A binder for this permuted papain-like amidase of the YaeF/Yiix C92 family, from Fictibacillus, had to recognize a site built largely of loops, where nonpolar side chains lay among hydroxyl groups, lysines and exposed backbone. Covering such a surface displaces water, and each polar group buried along the way needs a new partner. The structures described here were computed, and each outcome reflects a predicted interface score rather than a measured affinity.

Target sequence: MKFVKSILVSALLFSMFLAYGPSSAEAAKVKGFDYKPGDVLITKSYSSYKLVGHAGIVLPDGKNVLFTSTSNNKKPYVWSISKWLDHYDTTKVVRHKSTAVAGKAAKNAYDNYWKTGAKYKNSTYKVSTDPTNRKYLYCSEIVWQAYYYGAGVDYQMKMWNQGTSRYIYVRPSIVKPYFYVDTELQKHNGFSTVKKINWN

Starting minibinder: MEEERKIKEVEVKIEVELDGEKKKFYYKRIGNKARVVVDGSFEFDFDNFFANNPFFDFEDFISYIILQYGGDPDVKIKVNMDIKYE

Co-folded model of the target and the binder:
Amino acid sequence: MKFVKSILVSALLFSMFLAYGPSSAEAAKVKGFDYKPGDVLITKSYSSYKLVGHAGIVLPDGKNVLFTSTSNNKKPYVWSISKWLDHYDTTKVVRHKSTAVAGKAAKNAYDNYWKTGAKYKNSTYKVSTDPTNRKYLYCSEIVWQAYYYGAGVDYQMKMWNQGTSRYIYVRPSIVKPYFYVDTELQKHNGFSTVKKINWN
Amino acid sequence: MEEERKIKEVEVKIEVELDGEKKKFYYKRIGNKARVVVDGSFEFDFDNFFANNPFFDFEDFISYIILQYGGDPDVKIKVNMDIKYE
């Protein structure tokens, strides 16, 4: 009877998860939206961000966003999603088509840049031309790296190839925050916009 | 079909003002050769950079500079761009 008991325990835990998980996720919405792990937040608030945008990634709890900027002694830091939305007038929420891929990216983001003892928690804010560089980090690069190192997603940009006289998709040297809101690039890389907040 | 205007040269000048200090950045490309001059704000080997980044263009230069100041509410940025077509 141990096998039957194990099945019943698994079914009970699964039922409890379904009863609490989905309902709790609905009750845990932030300002009326269900943010998910690995969601990419893009804003164009403030003058410098208006030109190039700013980016963050939602952590595994679905309630906090990780990013880096010239603030916080130029190191990665976390806000609640509610604080992000109160601070920035505009946001687009960009989501990967695979929940499993997005979850891996979120876990990578937490494990490498934020958790206690994370290897890159103290990496200084600086723009470099190699998006795989973890010694120096910038906002959209952390998002790019979370997906690249966490799930093997190499978010590519469109470029003219003179040798073949056609456009190709390649790894960007500079990961521009606005790449994540470009609908053609989203489609190519397996993403879509799932929410717009004051984005005209 | 309108893909006719090939860029012959691009000149970009960026001025950044923060805390009463101005910094100037300069990019110029003619054909497939590019030169960057940075007004003292950071030490960067752009010759080695272009050797390793052959597809780097003026839009990447603009983004590179502006992202360095990401999120500072007091920064003022002026971009001047002169594009000559064939």

Each trial edited the parent, the best binder so far. Edited residues are the binder's, and the residues they touched are the target's.

The first trial changed Phe55 to Tyr, Phe56 to Leu, Ser63 to Ala and Ile65 to Val. The first three had rested on target Met159, Ile174 and Lys176, respectively, while Ile65 had no stable contact. Predicted binding was essentially unchanged, and the parent stayed. Ala63 still met Lys176, but Tyr55 and Leu56 only grazed the target, and binder Asn53 lost its hydrogen bond to target Ser173.

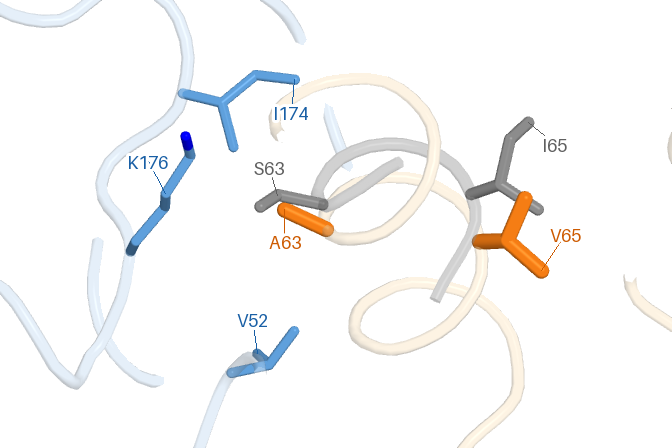
Ser63 to Ala and Ile65 to Val near target Val52, Ile174 and Lys176, with old side chains gray, new ones orange and target residues blue. Dashes in these pictures mark polar contacts in a single prediction; only those that persist from model to model count as bonds in the text.

The second trial combined Phe44 to Leu, Leu67 to Asn, Gly71 to Lys and Asp72 to Ile. Leu67, in the second helix, had nestled against target Val52, Tyr138 and Pro177, its backbone hydrogen-bonded to Tyr125; the others made little or no contact. The variant scored far below the parent and could not be placed with confidence. A polar amide may have been a poor match for that nonpolar cluster.

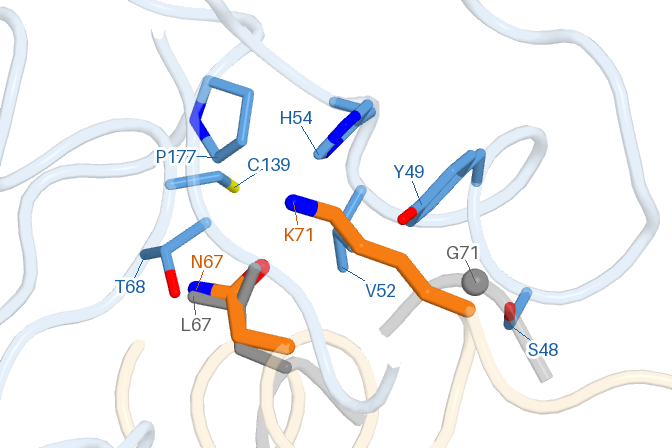
Leu67 to Asn and Gly71 to Lys, overlaid on the parent's pose, near target Tyr49, Val52 and Pro177.

Next came Tyr64 to Phe and Leu67 to Phe, at neighboring helix positions. Tyr64 had covered target Val127 and Ile174, beside the cluster holding Leu67. The pair was predicted to be severely damaging, and no reliable pose emerged. Both replacements were hydrophobic, so the difficulty probably lay in the missing hydroxyl, the bulkier ring at 67, or both.

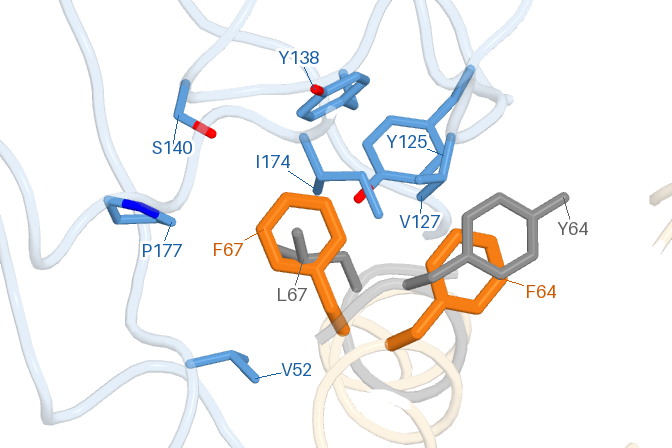
Tyr64 to Phe and Leu67 to Phe among target Val52, Val127, Tyr138 and Ile174.

In the fourth trial, Leu67 to Phe accompanied Phe49 to Ser, Asp60 to Ile and Ser63 to Glu. Phe49 had touched target Thr129, and Asp60 had formed a salt bridge with Lys176, next to Ser63. Predicted binding was much weaker, with the pose uncertain. Isoleucine could not supply that salt bridge, and the ring at 67 was again a suspect.

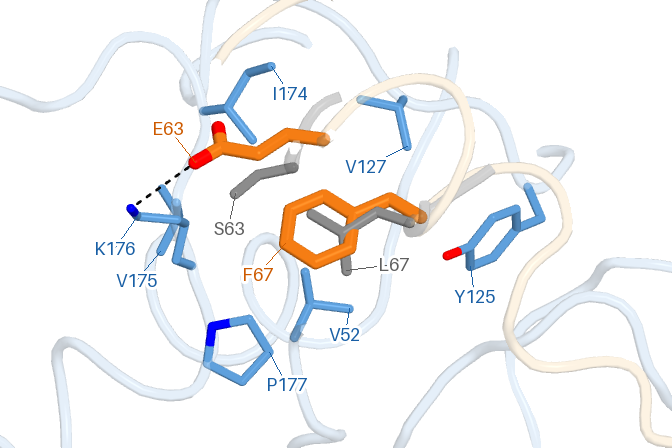
Leu67 to Phe and Ser63 to Glu near target Val52, Lys176 and Pro177.

The fifth trial altered charge through Asn53 to Asp, Glu59 to Lys, Gln68 to Glu and Asp72 to Arg. Asn53 had hydrogen-bonded to target Ser173 and Gln68 to the backbone of Val127; Glu59 had skimmed Lys176, and Asp72 Ser48 and Thr70. These edits were predicted to weaken binding greatly and left no dependable pose. Possibly the carboxylates could not replace the amides as hydrogen-bond donors, or Lys59 repelled target Lys176.

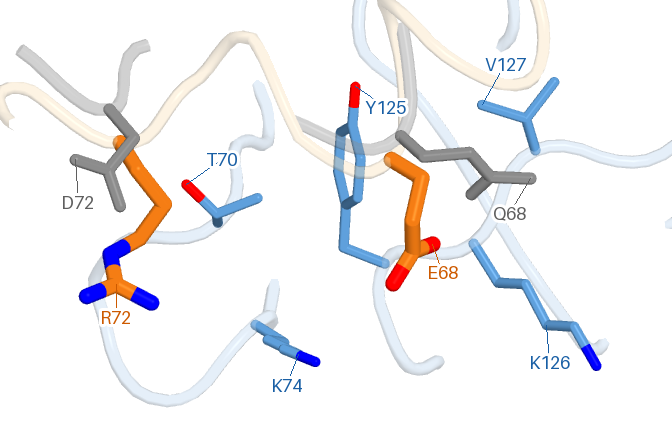
Gln68 to Glu and Asp72 to Arg, overlaid on the parent's pose, near target Thr70, Lys74 and Val127.

The sixth brought together Phe55 to Met, Glu59 to His, Gln68 to Phe and Gly70 to Ile. The first three had met target Met159, Lys176 and Val127, and Gly70 had brushed Ser48 and Tyr49. This design scored below the parent. In a shifted pose, Ile70 reached target Tyr49, His54 and Thr70, but the hydrogen bonds from binder positions 53 and 68 vanished. The added packing apparently did not repay such losses.

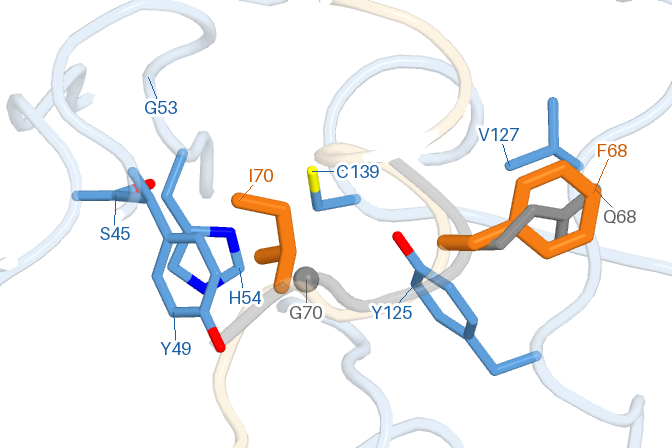
Gly70 to Ile and Gln68 to Phe near target Tyr49, His54 and Val127.

The seventh trial made just Phe56 to Leu and Ser63 to Ala, where the old residues had touched target Ile174 and Lys176. The pair was predicted to strengthen binding and gave a new parent. Leu56 settled against target Met159, Pro172 and Ser173, Ala63 stayed on Lys176, and binder Gly70 gained a backbone hydrogen bond with target Thr70. Alanine favors helices and could suit the hydrocarbon stem of a lysine. The extra edits of the first trial, at 55 and 65, seem to have masked this benefit.

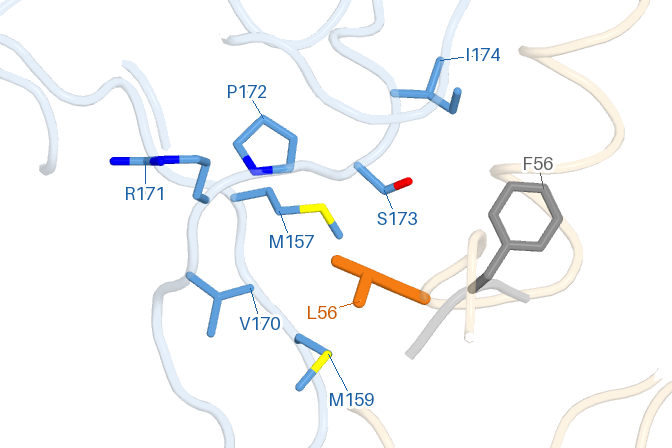
Phe56 to Leu beside target Met159, Pro172, Ser173 and Ile174.

The eighth paired Glu59 to Met with Asp72 to Tyr. Glu59 had lain at the fringe of target Lys176, and the backbone of Asp72 had hydrogen-bonded to Thr70. Predicted binding was far weaker, with no trustworthy placement. Those modest contacts hardly explained it, although removing acids near target lysines may have mattered.

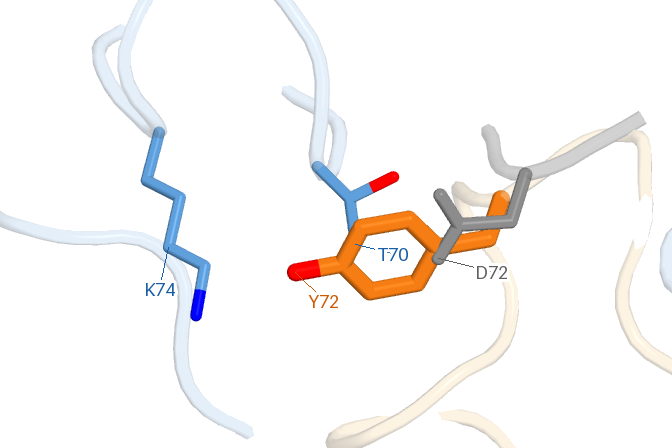
Asp72 to Tyr, overlaid on the parent's pose, near target Thr70 and Lys74.

In the ninth, Glu2 to Trp replaced a residue lying on target Tyr167, and Leu67 to Glu replaced the occupant of the nonpolar cluster. The result scored well below the parent and lacked a confident pose. Stripping water from a carboxylate at 67 would probably have been costly.

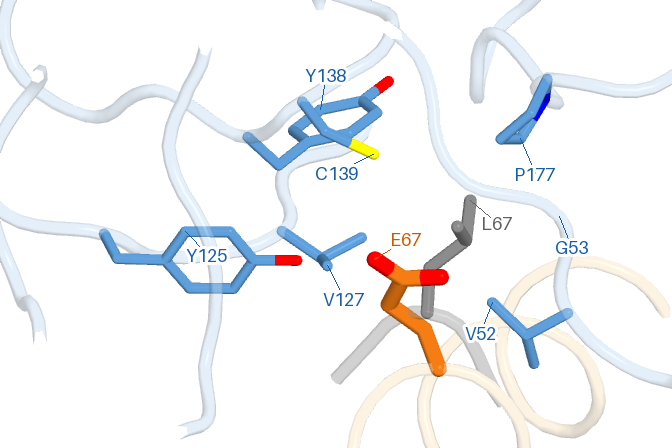
Leu67 to Glu among target Val52, Tyr138 and Pro177.

The tenth comprised Glu2 to Asp, Asp60 to Glu, Leu67 to Val and Ile77 to His. Besides the contacts at 2 and 67, Asp60 had engaged target Ile174 and Lys176, and Ile77 had touched Ser48. The set was predicted to be highly damaging, and its pose was unresolved. Valine, shorter and less comfortable in a helix, may have underfilled the leucine's place.

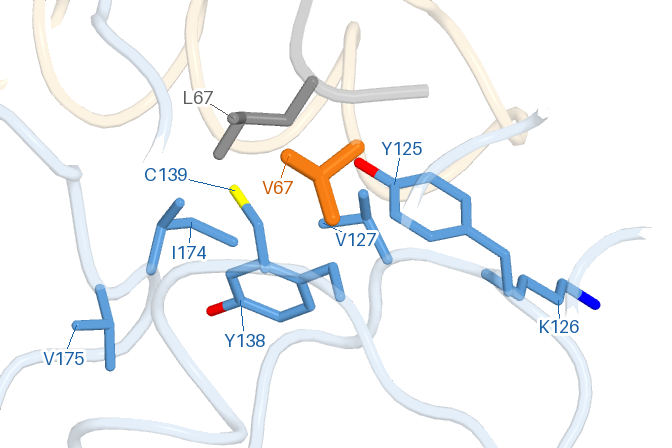
Leu67 to Val, overlaid on the parent's pose, near target Tyr125, Val127 and Tyr138.

The eleventh trial took Glu2 to Ile and returned Leu56 to Phe, at the contacts with target Tyr167 and the Met159, Pro172 and Ser173 patch. Both together were predicted to be tolerated, with no clear gain, so the parent stood. Ile2 had no lasting contact, and Phe56 touched only Ser173. This hinted that Ala63 mattered more than Leu56, though the second edit clouded the comparison.

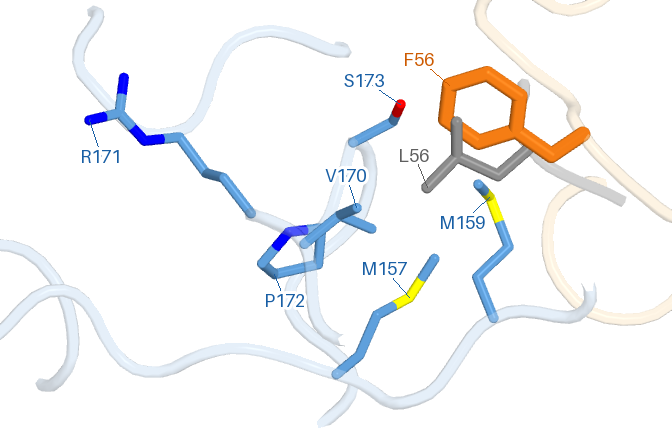
Leu56 to Phe near target Met159, Pro172 and Ser173.

The twelfth introduced Phe46 to Asp and Phe49 to Asn in the first helix, with Phe55 to Tyr and Glu59 to Ser. In this parent, Phe46 and Phe49 had no stable contact, Phe55 lay on target Thr129, and Glu59 grazed Lys176. The combination was predicted to be advantageous and became the parent. As the pose shifted, Asp46 hydrogen-bonded to the side chain and backbone of target Thr129, and Asn49 also bonded to that threonine. Tyr55 met Met159, Ser59 hydrogen-bonded to Lys176, and binder Glu43 gained a salt bridge with target Lys126. Short polar groups plausibly complemented this hydroxyl-rich loop better than rings, though no edit was isolated.

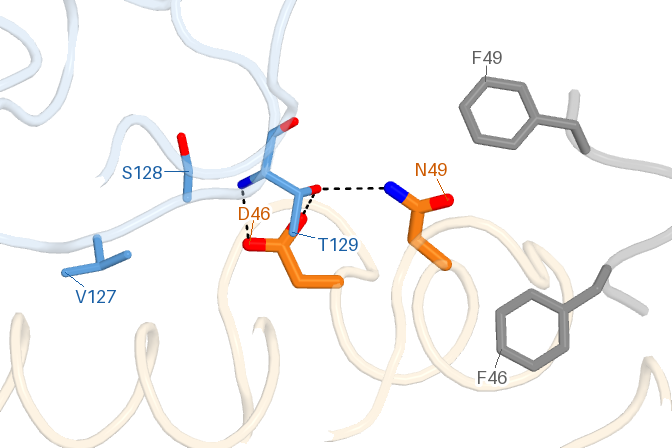
Phe46 to Asp and Phe49 to Asn near target Val127, Ser128 and Thr129, with the old binder overlaid on the new pose.

The thirteenth applied Asp46 to Phe, Asp47 to Lys, Tyr55 to Asp and Gly71 to Gln. Asp46 had gripped target Thr129 and Tyr55 had covered Met159, while the others touched little or nothing. Predicted binding was weaker. Gln71 made hydrogen bonds to target Tyr49, Thr70 and Tyr125, but Phe46 disengaged and Asp55 set a charge against Met159, which together may have outweighed the gain.

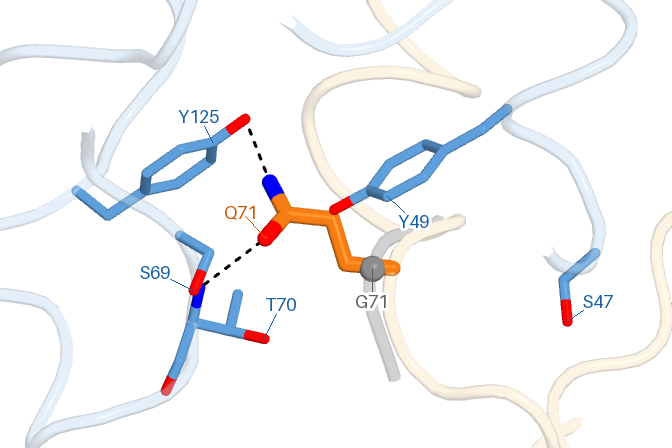
Gly71 to Gln among target Tyr49, Ser69, Thr70 and Tyr125.

The fourteenth made Asp46 to Asn, Phe50 to Tyr, Leu56 to Ala and Tyr64 to Ala. All four had contacted target Thr129, and Tyr64 had also hydrogen-bonded to the backbone of Val127. The variant scored below the parent. The binder moved, Asn46 lost contact, Tyr50 and Ala56 scarcely reached the target, and Ala64 kept only Ile174. Losing so much of the hold on this loop was the likely cause.

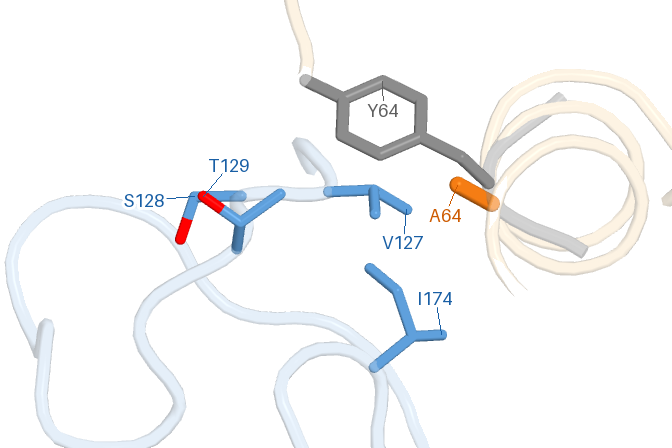
Tyr64 to Ala near target Val127, Ser128, Thr129 and Ile174.

The fifteenth changed Asp39 to Glu and Asp57 to Thr, loop residues with no persistent target contact. They were predicted to weaken binding sharply. Neither replacement made steady contact, yet the pose shifted and binder Glu43 left target Lys126 and Tyr136. An effect on the binder's own shape was possible, but the contacts did not reveal a cause.

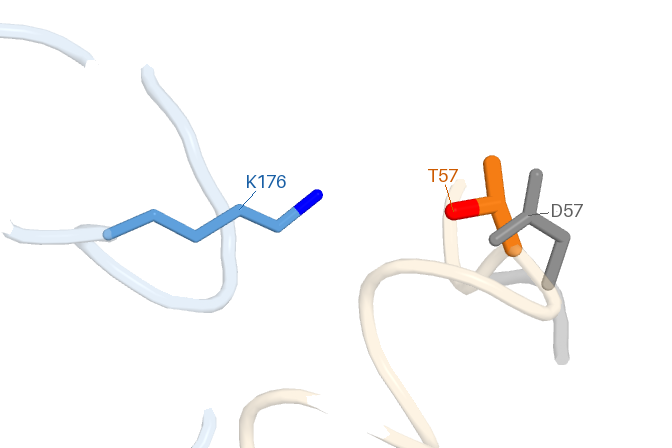
Asp57 to Thr, shown with target Lys176.

The sixteenth joined Phe44 to Met, Asp60 to Val, Gly70 to Glu and Asp72 to His. Phe44 had rested on target Ser128, Asn133 and Tyr136, and Asp60 had paired with Lys176. The backbone of Gly70 had bonded to Ser47, Ser48 and Tyr49, and that of Asp72 to Thr70. The edits were predicted to be damaging. Glu70 found hydrogen bonds to target Ser45 and Ser47 in a displaced pose, but Met44 disengaged, the salt bridge at 60 disappeared and binder Asp46 loosened. These losses probably dominated.

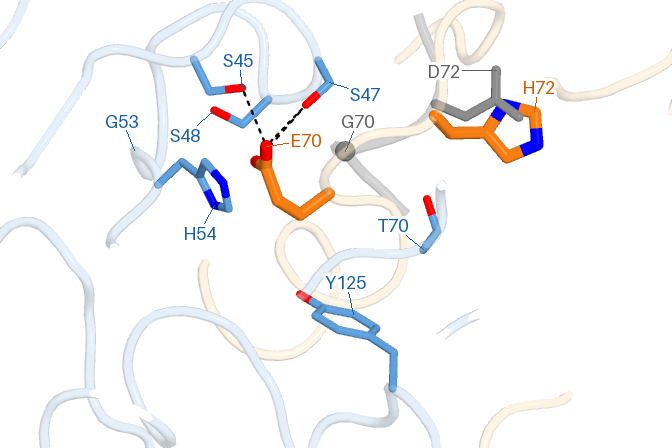
Gly70 to Glu and Asp72 to His near target Ser45, Ser47, His54 and Thr70, with the old binder overlaid on the new pose.

The seventeenth trial tested Met1 to Phe, Glu4 to Lys, Tyr55 to Leu and Val75 to Phe. Met1 had touched target Tyr167 and Tyr55 Met159; Val75 had brushed Ser48, and Glu4 had no stable partner. Predicted binding was weaker. Phe1 lost contact, Leu55 moved to target Thr129, and binder Glu43 parted from Lys126, suggesting that the shifted pose was less well supported.

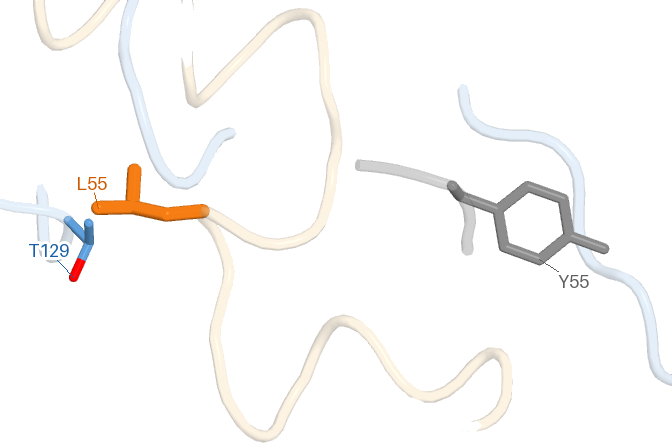
Tyr55 to Leu near target Thr129, with the old binder overlaid on the new pose.

The best design was therefore that of the twelfth trial, carrying Asp46, Asn49, Tyr55, Leu56, Ser59 and Ala63. It scored far above the start, with a confidently predicted interface.

Final minibinder: MEEERKIKEVEVKIEVELDGEKKKFYYKRIGNKARVVVDGSFEFDDDNNFANNPYLDFSDFIAYIILQYGGDPDVKIKVNMDIKYE

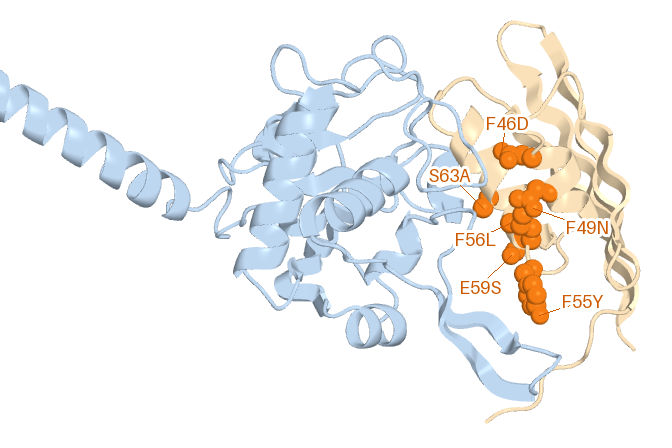
The final complex, with the target pale blue, the binder pale orange and side chains that differ from the start as orange spheres.

Although grouped edits left individual contributions uncertain, the predictions favored a closely fitted nonpolar center. Binder Leu67 lay against target Val52, Tyr138 and Pro177, flanked by Ile66 on target Leu51 and Val52, and by Tyr64 and Gln68, which hydrogen-bonded to the backbone of target Val127. Around it they favored short polar residues at binder 46 and 49 for target Thr129, acids at 43 and 60 for target Lys126 and Lys176, and small residues at 59 and 63. Aromatics at 44 and 55 covered target Tyr136 and Met159, glycine at 70 allowed close backbone contact, and position 56 accepted leucine or phenylalanine. The changes to avoid were replacing Leu67, removing Tyr64 or Asp46, gaining peripheral contacts at the expense of established ones, and assuming that a loop residue without target contacts was free to change.